# Mutations in a nanobody against a Treponema phage minor tail protein

The nanobody covered a surface of the Treponema phage minor tail protein where the largely nonpolar N-terminal loop lay beside a helical face bearing both hydrophobic and charged side chains. All structures and binding effects described here were computed, not measured.

Target sequence: MITFPFPITKLYGVQTGYVDNAVKQQYDSGRVVAWQKNTVVKRKYAVSCSVTRAQAQIFDEWYTKTLGGNGQPFSAPNLEGSAVQTVYRMDSPPTIEGQAYKTISMEWIEV

Starting nanobody sequence: DVQLVESGGGLVQPGGSLRLSCAASESIISFYPMAWYRQGPGEQRELVAVISSKGGTAYADSVKGRFTISRDNAKNMVYLLMSNLRPEDTAVYYCNRNGREPWGQGTQVTVSS

Structure prediction before any mutation:
């Protein structure tokens, strides 16, 4: 399993959210009927990583060449604090912003 | 299919130094970040150091300032220079493309008084 290229201690600002698991249908009467997409609600996380330019190159090469895109699974230590390796995928393409120091912003979803 | 062979491990006293080597069978590794991992007795494999294709590096906090990762793309080699070794550095050390199969057999480093 491909692993995230930085130690867990490099990550900060972890925010936990949930994947919308509802499918809704609105009828002409105004009535809404809803049902569950999946039997299990998945967690998603917004995470950040502050890096130098050289470290941003590590991430860029890992994302584009090792992982091969935002839909591919990877492992990392559990974001909720256990040492257990957990499988994630990126819910959207990551962004890299900044000049001398870069911020990598990511959205991870539990697989 | 890239084969990775780790070497350079051994028994060393606390405060000592070792240089680990990783030989890759294919030059394609020169386009990937390469990493060293370690696994102590009863522990999960943990990331120690990573190096980009252009030589940028990052380290686990536990080894920062003591270990140096480097690479020689012309020779398909990755290295880990370990200095000021401590008993807690005792582990099997592996080099890898951040978890891509296959893994090598690793090289044992033992630090004991």
């Amino acid at each position: 399993m491909i692993t995230f290229p930085f130690p867990i201690t490099k990550l900060y600002g972890v925010q936990t959210g949930y994947v919308d698991n509802a499918v809704k249908q609105q009828y002409d009467s105004g009535r809404v009927v809803a049902w569950q997409k999946n039997t299990v609600v998945k967690r998603k996380y917004a995470v950040s990583c502050s890096v130098t330019r050289a470290q941003a190159q590590i991430f860029d090469e890992w994302y584009t060449k090792t992982l091969g895109g935002n839909g591919q699974p990877f492992s990392a230590p559990n974001l909720e604090g256990s040492a257990v390796q957990t499988v994630y995928r990126m819910d959207s393409p990551p962004t890299i912003e900044g000049q001398a120091y870069k911020t990598i912003s990511m959205e991870w979803i539990e697989v | 299919d890239v084969q990775l062979v780790e070497s350079g491990g051994g028994l060393v006293q606390p405060g000592g130094s070792l240089r680990l080597s990783c030989a890759a069978s294919e030059s394609i590794i020169s386009f990937y970040p390469m990493a060293w991992y370690r696994q102590g007795p009863g522990e999960q494999r943990e990331l120690v150091a990573v190096i980009s294709s252009k030589g940028g590096t990052a380290y686990a906090d536990s080894v920062k300032g003591r270990f140096t990762i480097s690479r020689d793309n012309a020779k398909n080699m990755v290295y880990l220079l370990m200095s000021n070794l401590r008993p807690e550095d005792t582990a099997v050390y592996y080099c890898n493309r951040n978890g891509r199969e296959p893994w090598g057999q690793g090289t044992q480093v033992t630090v004991s008084s």

Numbering is sequential along each chain and follows no antibody scheme. In the starting design, CDR1 and CDR2 lay mainly against the target's helical residues Q55 to T66. Framework residues Y37 and L47 met the target loop at T3, P5 and F6, and CDR3 bridged both regions. Each candidate was made from the running best, initially the starting design, and compared with it. Mutations always refer to the binder.

## G56→V and A58→L

The G56→V and A58→L changes seemed to hurt predicted binding. In CDR2, G56 had grazed target A54 and I58, while A58 had rested on target F6 and Q55. Both mutations added nonpolar bulk, but the candidate could not be placed reliably, and their effects could not be separated.

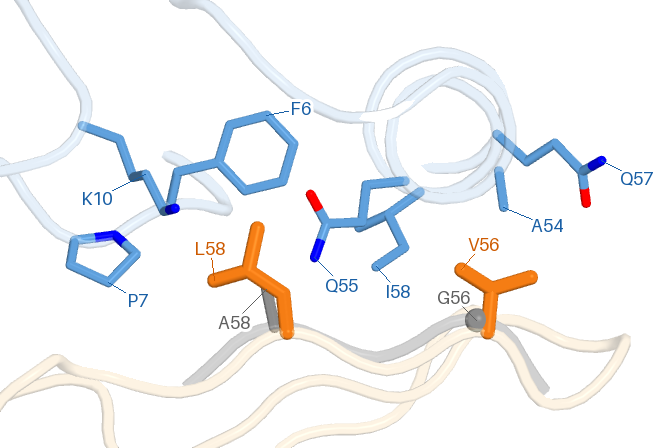
G56→V and A58→L near target F6, A54, Q55 and I58, with old side chains gray, new ones orange and target residues blue. Only one of the repeated predictions is pictured each time, with dashes for its possible hydrogen bonds; some don't hold up in repeat predictions, and the text doesn't count them.

## P33→A

In silico, P33→A sharply lowered affinity for the target. The CDR1 proline had lain against target E61 and W62, and no dependable complex emerged for the variant. Alanine offers less surface and a freer backbone, either of which may have mattered in this background.

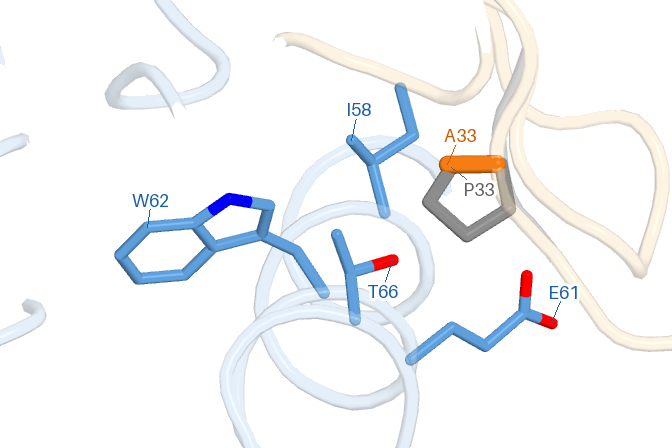
P33→A, overlaid on the earlier pose, near target E61 and W62.

## V50→L, N98→R and E101→L

The form with V50→L, N98→R and E101→L was predicted to perform far worse than the running best. Binder V50 in CDR2 had touched target I58. In CDR3, N98 had shared a backbone hydrogen bond with target T3 and leaned on target W62, whereas E101 had scarcely reached target M1. Arginine may have been too long and charged for its site, but the binding mode was unresolved.

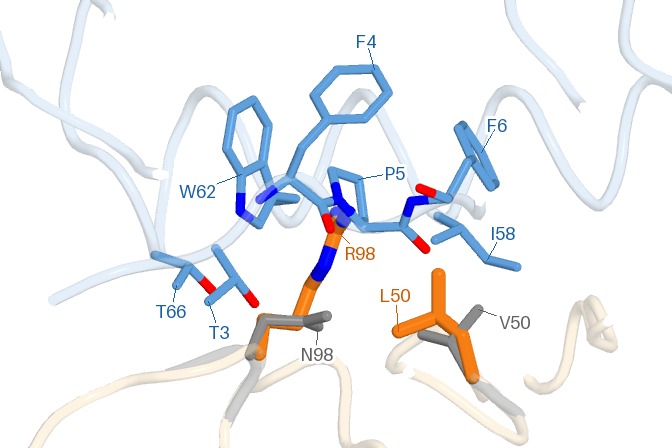
N98→R and V50→L, overlaid on the earlier pose, near target T3, I58 and W62.

## N98→D

With N98→D, modelled binding weakened greatly. No trustworthy pose remained to show the former contacts with target T3 and W62. Aspartate is about the size of asparagine, so the likely cost was a negative charge beside the tryptophan ring.

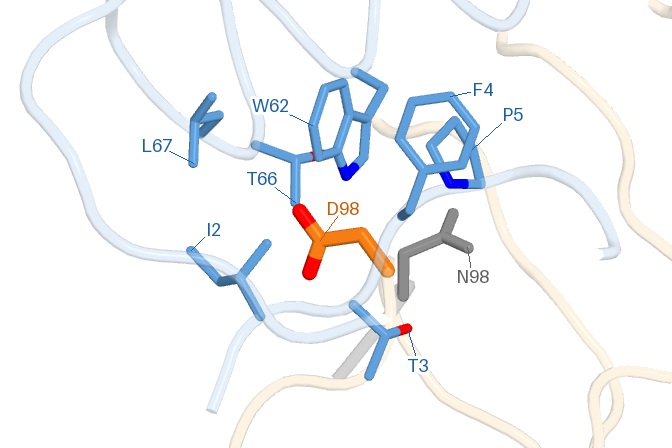
N98→D, overlaid on the earlier pose, near target T3, P5 and W62.

## V50→L

The V50→L change alone appeared to hurt predicted binding badly. Valine had sat against target I58, and the leucine variant found no convincing placement. Both residues are hydrophobic, which suggested that valine's shorter, β-branched shape mattered.

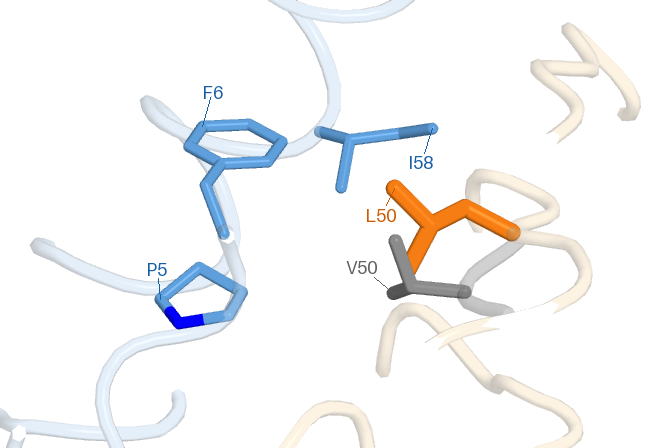
V50→L beside target P5, F6 and I58.

## G56→V, Y59→W and N98→H

Together, G56→V, Y59→W and N98→H were computed to lower affinity steeply. Binder G56 and Y59 had been peripheral, the latter just brushing target P7, while binder N98 had engaged target T3 and W62. A polar ring may have fitted poorly there, although three mutations and an uncertain pose left the cause open.

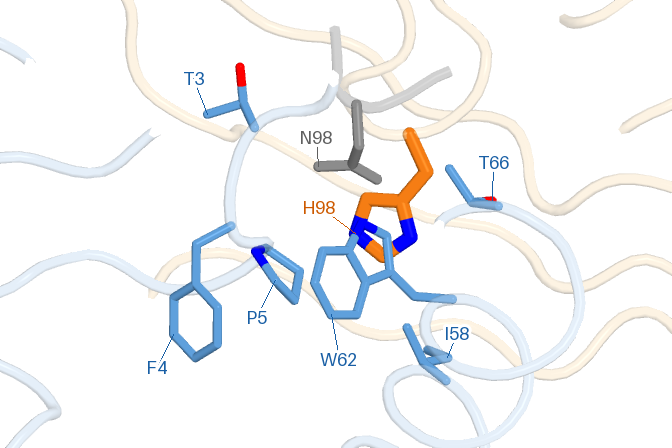
N98→H beside target T3, P5 and W62.

## K54→H and N98→L

Against the target, the K54→H and N98→L form was predicted to perform better than the running best, and both mutations were carried forward. In CDR2, H54 settled against target Q57, which lysine had hardly reached. Binder L98 kept the backbone bond to target T3 and the contact with W62, and added target P5. Leucine plausibly suited the space between these nonpolar rings, though neither mutation was tested alone.

Elsewhere, binder Y37 and L47 gained packing against target T3, and binder V50 against target P5. Binder Y32 lost contact with target T66, as did binder L47 with target F6.

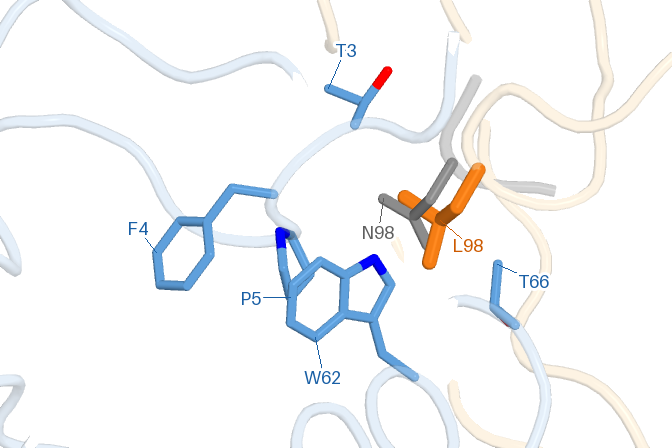
N98→L beside target T3, P5 and W62.

## V50→F and L98→I

With V50→F and L98→I, predicted binding weakened greatly. The nanobody shifted, and its F50 lay on target Q57, I58 and E61, away from P5. Binder I98 kept target W62 but lost P5 and the backbone bond to T3, and binder Y37 also let go of target T3. The larger ring or isoleucine's different branching may have pried the binder off the loop.

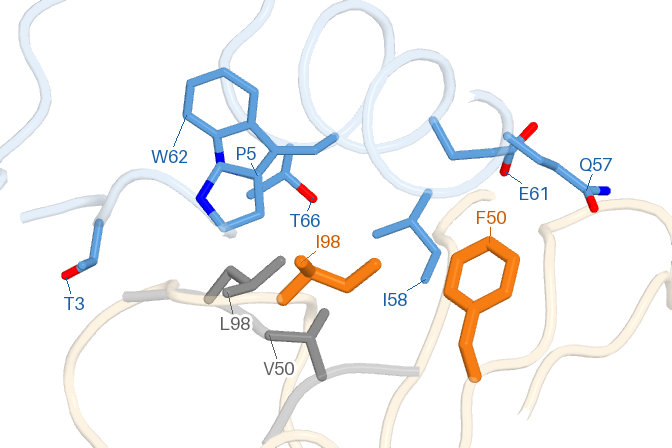
L98→I and V50→F near target T3, P5, I58 and W62.

## F31→Y, S52→N and L98→G

The F31→Y, S52→N and L98→G changes seemed to hurt computed binding severely. The backbone of binder F31 had bonded to target K65, and binder S52 had nestled against target Q57 and I58. Glycine removed the side chain that had covered target P5 and W62, a plausible cost, but there was no reliable structure to confirm it.

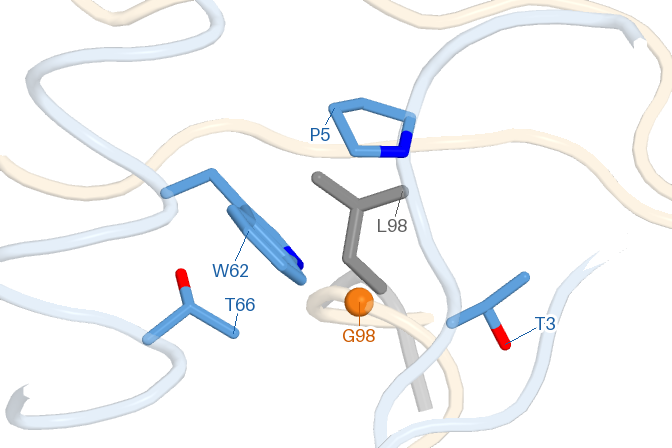
L98→G, overlaid on the earlier pose, near target P5 and W62.

## P33→F and S53→R

In silico, P33→F and S53→R strongly reduced affinity. Both original residues had met target E61, proline through packing and the CDR2 serine through backbone and side-chain hydrogen bonds. Arginine can pair with glutamate, but two large replacements probably crowded this close approach. The candidate's position remained undetermined.

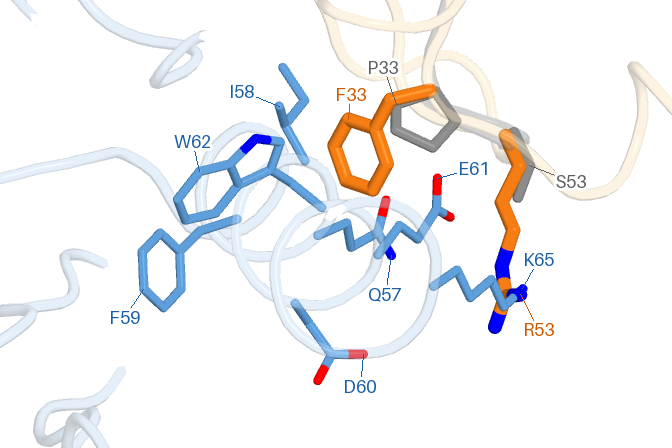
P33→F and S53→R, overlaid on the earlier pose, near target E61, W62 and K65.

## F31→Q, S52→Q and H54→L

The form carrying F31→Q, S52→Q and H54→L fared far worse than the running best in the predictions. Binder Q31 lost the bond to target K65, and binder L54 no longer rested on target Q57. Binder Q52 bonded to the backbone of target Q57, but the nanobody moved, and its Y37 and L47 left target T3. New helix contacts apparently did not repay those lost on the loop.

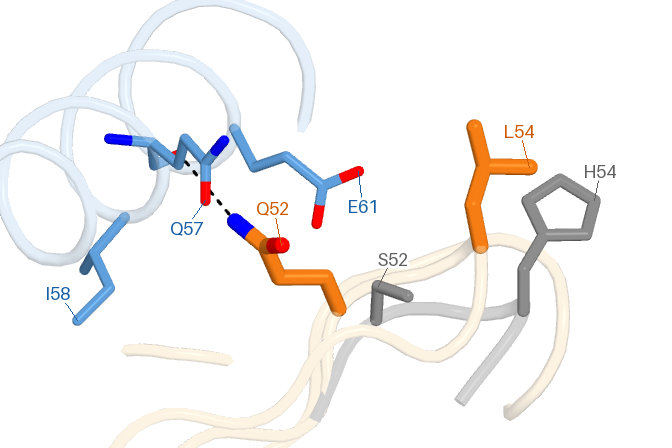
S52→Q and H54→L near target Q57, I58 and E61, with the old binder overlaid on the new pose.

## Y32→R and Y59→F

With Y32→R and Y59→F, modelled binding weakened. Binder Y32 in CDR1 had lain against target K65, whereas in the displaced complex binder R32 met target V40. Binder F59 formed a backbone bond with target M1, and packing by binder L47 and V50 on target T3 and P5 was lost. Repulsion between arginine and target K65 may have encouraged the move.

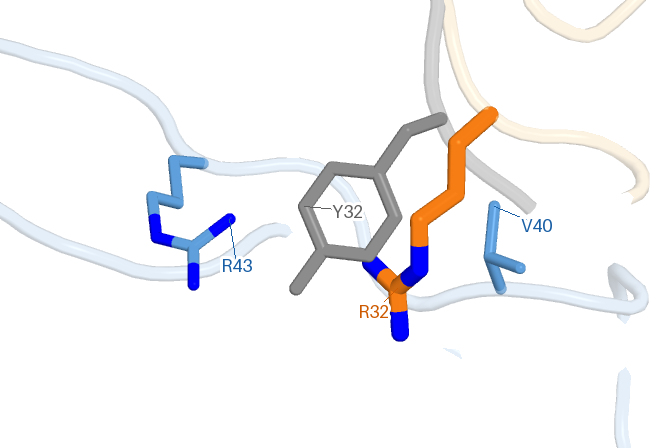
Y32→R near target V40 and R43, with the old binder overlaid on the new pose.

## S53→L and G56→D

The S53→L and G56→D changes appeared very harmful to predicted binding. Leucine lacked the hydroxyl that had bonded to target E61, and aspartate replaced a flexible glycine with a charge near target A54 and I58. Either could explain the result, and no credible pose distinguished them.

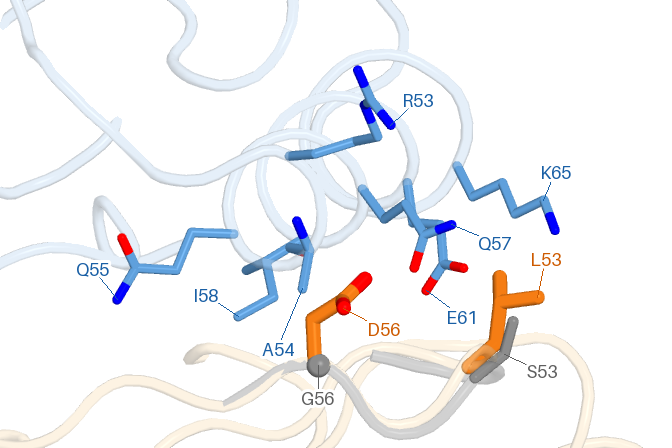
S53→L and G56→D, overlaid on the earlier pose, near target A54, I58 and E61.

## P33→A, A58→L and R100→L

Together, P33→A, A58→L and R100→L were computed to raise affinity, and all three entered the running best. Binder A58 had by then rested only on target F6, whereas leucine also reached target P7, K10 and Q55, possibly filling spare room. Binder A33 touched target I58 and bonded to target E61 through its backbone, which, unlike proline's, can donate a hydrogen bond. In CDR3, L100 retained packing on target I2 and T66 but gave up arginine's bond to the backbone of target K65.

P33→A alone, and A58→L alongside G56→V, had earlier weakened predicted binding. Their effects may therefore have depended on accompanying residues, and no single mutation could be credited.

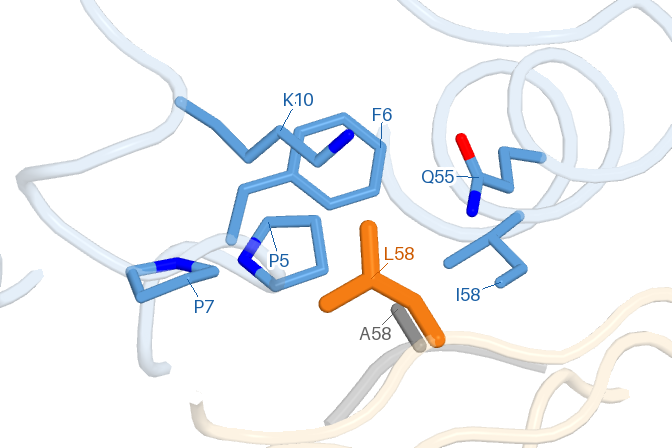
A58→L beside target F6, P7, K10 and Q55.

## S52→M

The S52→M form was predicted to perform far worse than the running best. Serine had hydrogen-bonded to target Q57 while fitting against Q57 and I58. Methionine had no hydroxyl and was probably too long for this spot, although no firm pose was obtained.

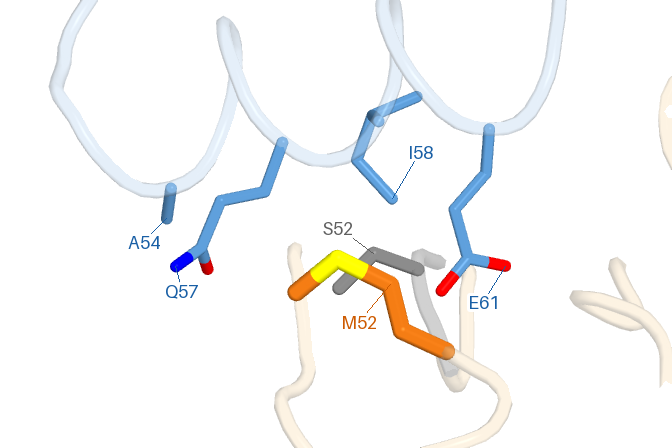
S52→M beside target Q57, I58 and E61.

## S52→Y, T57→L and L58→E

With S52→Y, T57→L and L58→E, expected binding fell steeply. In CDR2, S52 had bonded to target Q57, the T57 backbone had bonded to target Q55, and L58 had covered target F6 and P7. A bulky ring at the helix or a charge on the nonpolar loop could have been responsible, but the complex was too uncertain to tell.

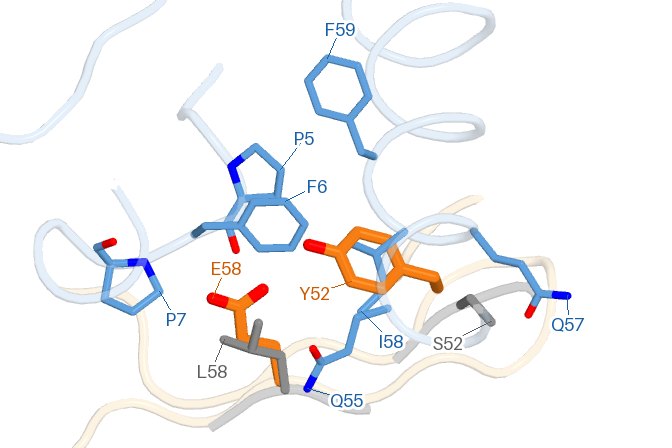
S52→Y and L58→E, overlaid on the earlier pose, near target F6, P7, Q55 and Q57.

## Y32→W, L58→D and L98→V

The Y32→W, L58→D and L98→V changes seemed to hurt modelled binding greatly. Tryptophan enlarged the ring beside target K65, aspartate brought charge toward target F6, and valine shortened the reach toward target P5 and W62. Losing both leucines was a likely cost, though the candidate lacked a well-defined placement.

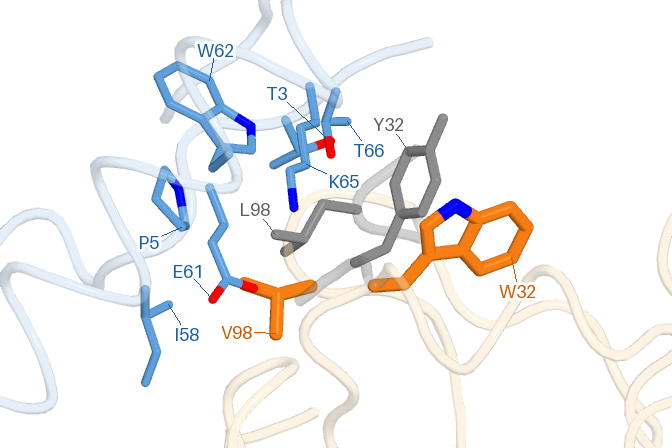
L98→V and Y32→W near target P5, W62 and K65.

## F31→T

In silico, F31→T raised affinity for the target, and it was retained. Phenylalanine had engaged target K65 only through its backbone, whereas threonine hydrogen-bonded to the lysine through its side chain and packed against it. A small hydroxyl-bearing residue in CDR1 probably suited this charged edge better than an aromatic ring.

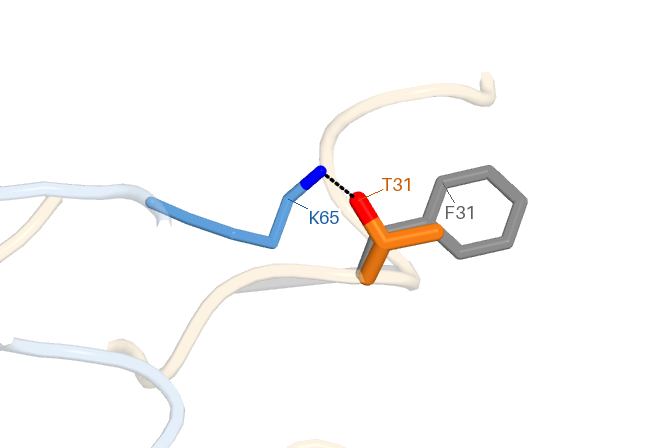
F31→T beside target K65.

## The resulting design and the target's preferences

The overall best carried F31→T, P33→A, K54→H, A58→L, N98→L and R100→L. It was predicted to bind far better than the starting design, with a confidently modelled interface.

Final nanobody sequence: DVQLVESGGGLVQPGGSLRLSCAASESIISTYAMAWYRQGPGEQRELVAVISSHGGTLYADSVKGRFTISRDNAKNMVYLLMSNLRPEDTAVYYCNRLGLEPWGQGTQVTVSS

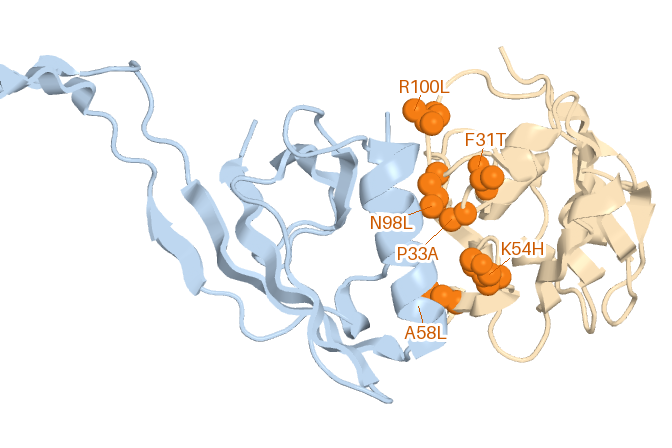
The final complex, with the target pale blue, the binder pale orange and side chains that differ from the start as orange spheres.

The predictions favored a binder that held the loop and the helical face together. Toward the loop, they favored leucine at binder position 98 against target P5 and W62, at 58 against target F6, and at 100 against target I2 and T66, although each arrived with other mutations. Binder Y37 and the L98 backbone secured target T3. Along the helix, small residues were preferred: binder T31, S52 and S53 offered hydroxyls to target K65, Q57 and E61, respectively, and binder V50 fitted against target I58. Binder Y32 and H54 added ring packing on target K65 and Q57.

The predictions disfavored larger residues at binder positions 50 and 52, and aspartate at 98. On the weaker evidence of combined mutations, they also disfavored bulk at binder position 53, acidic residues at 58, replacement of G56 or L98, and shifts that gained helix contacts at the expense of target T3.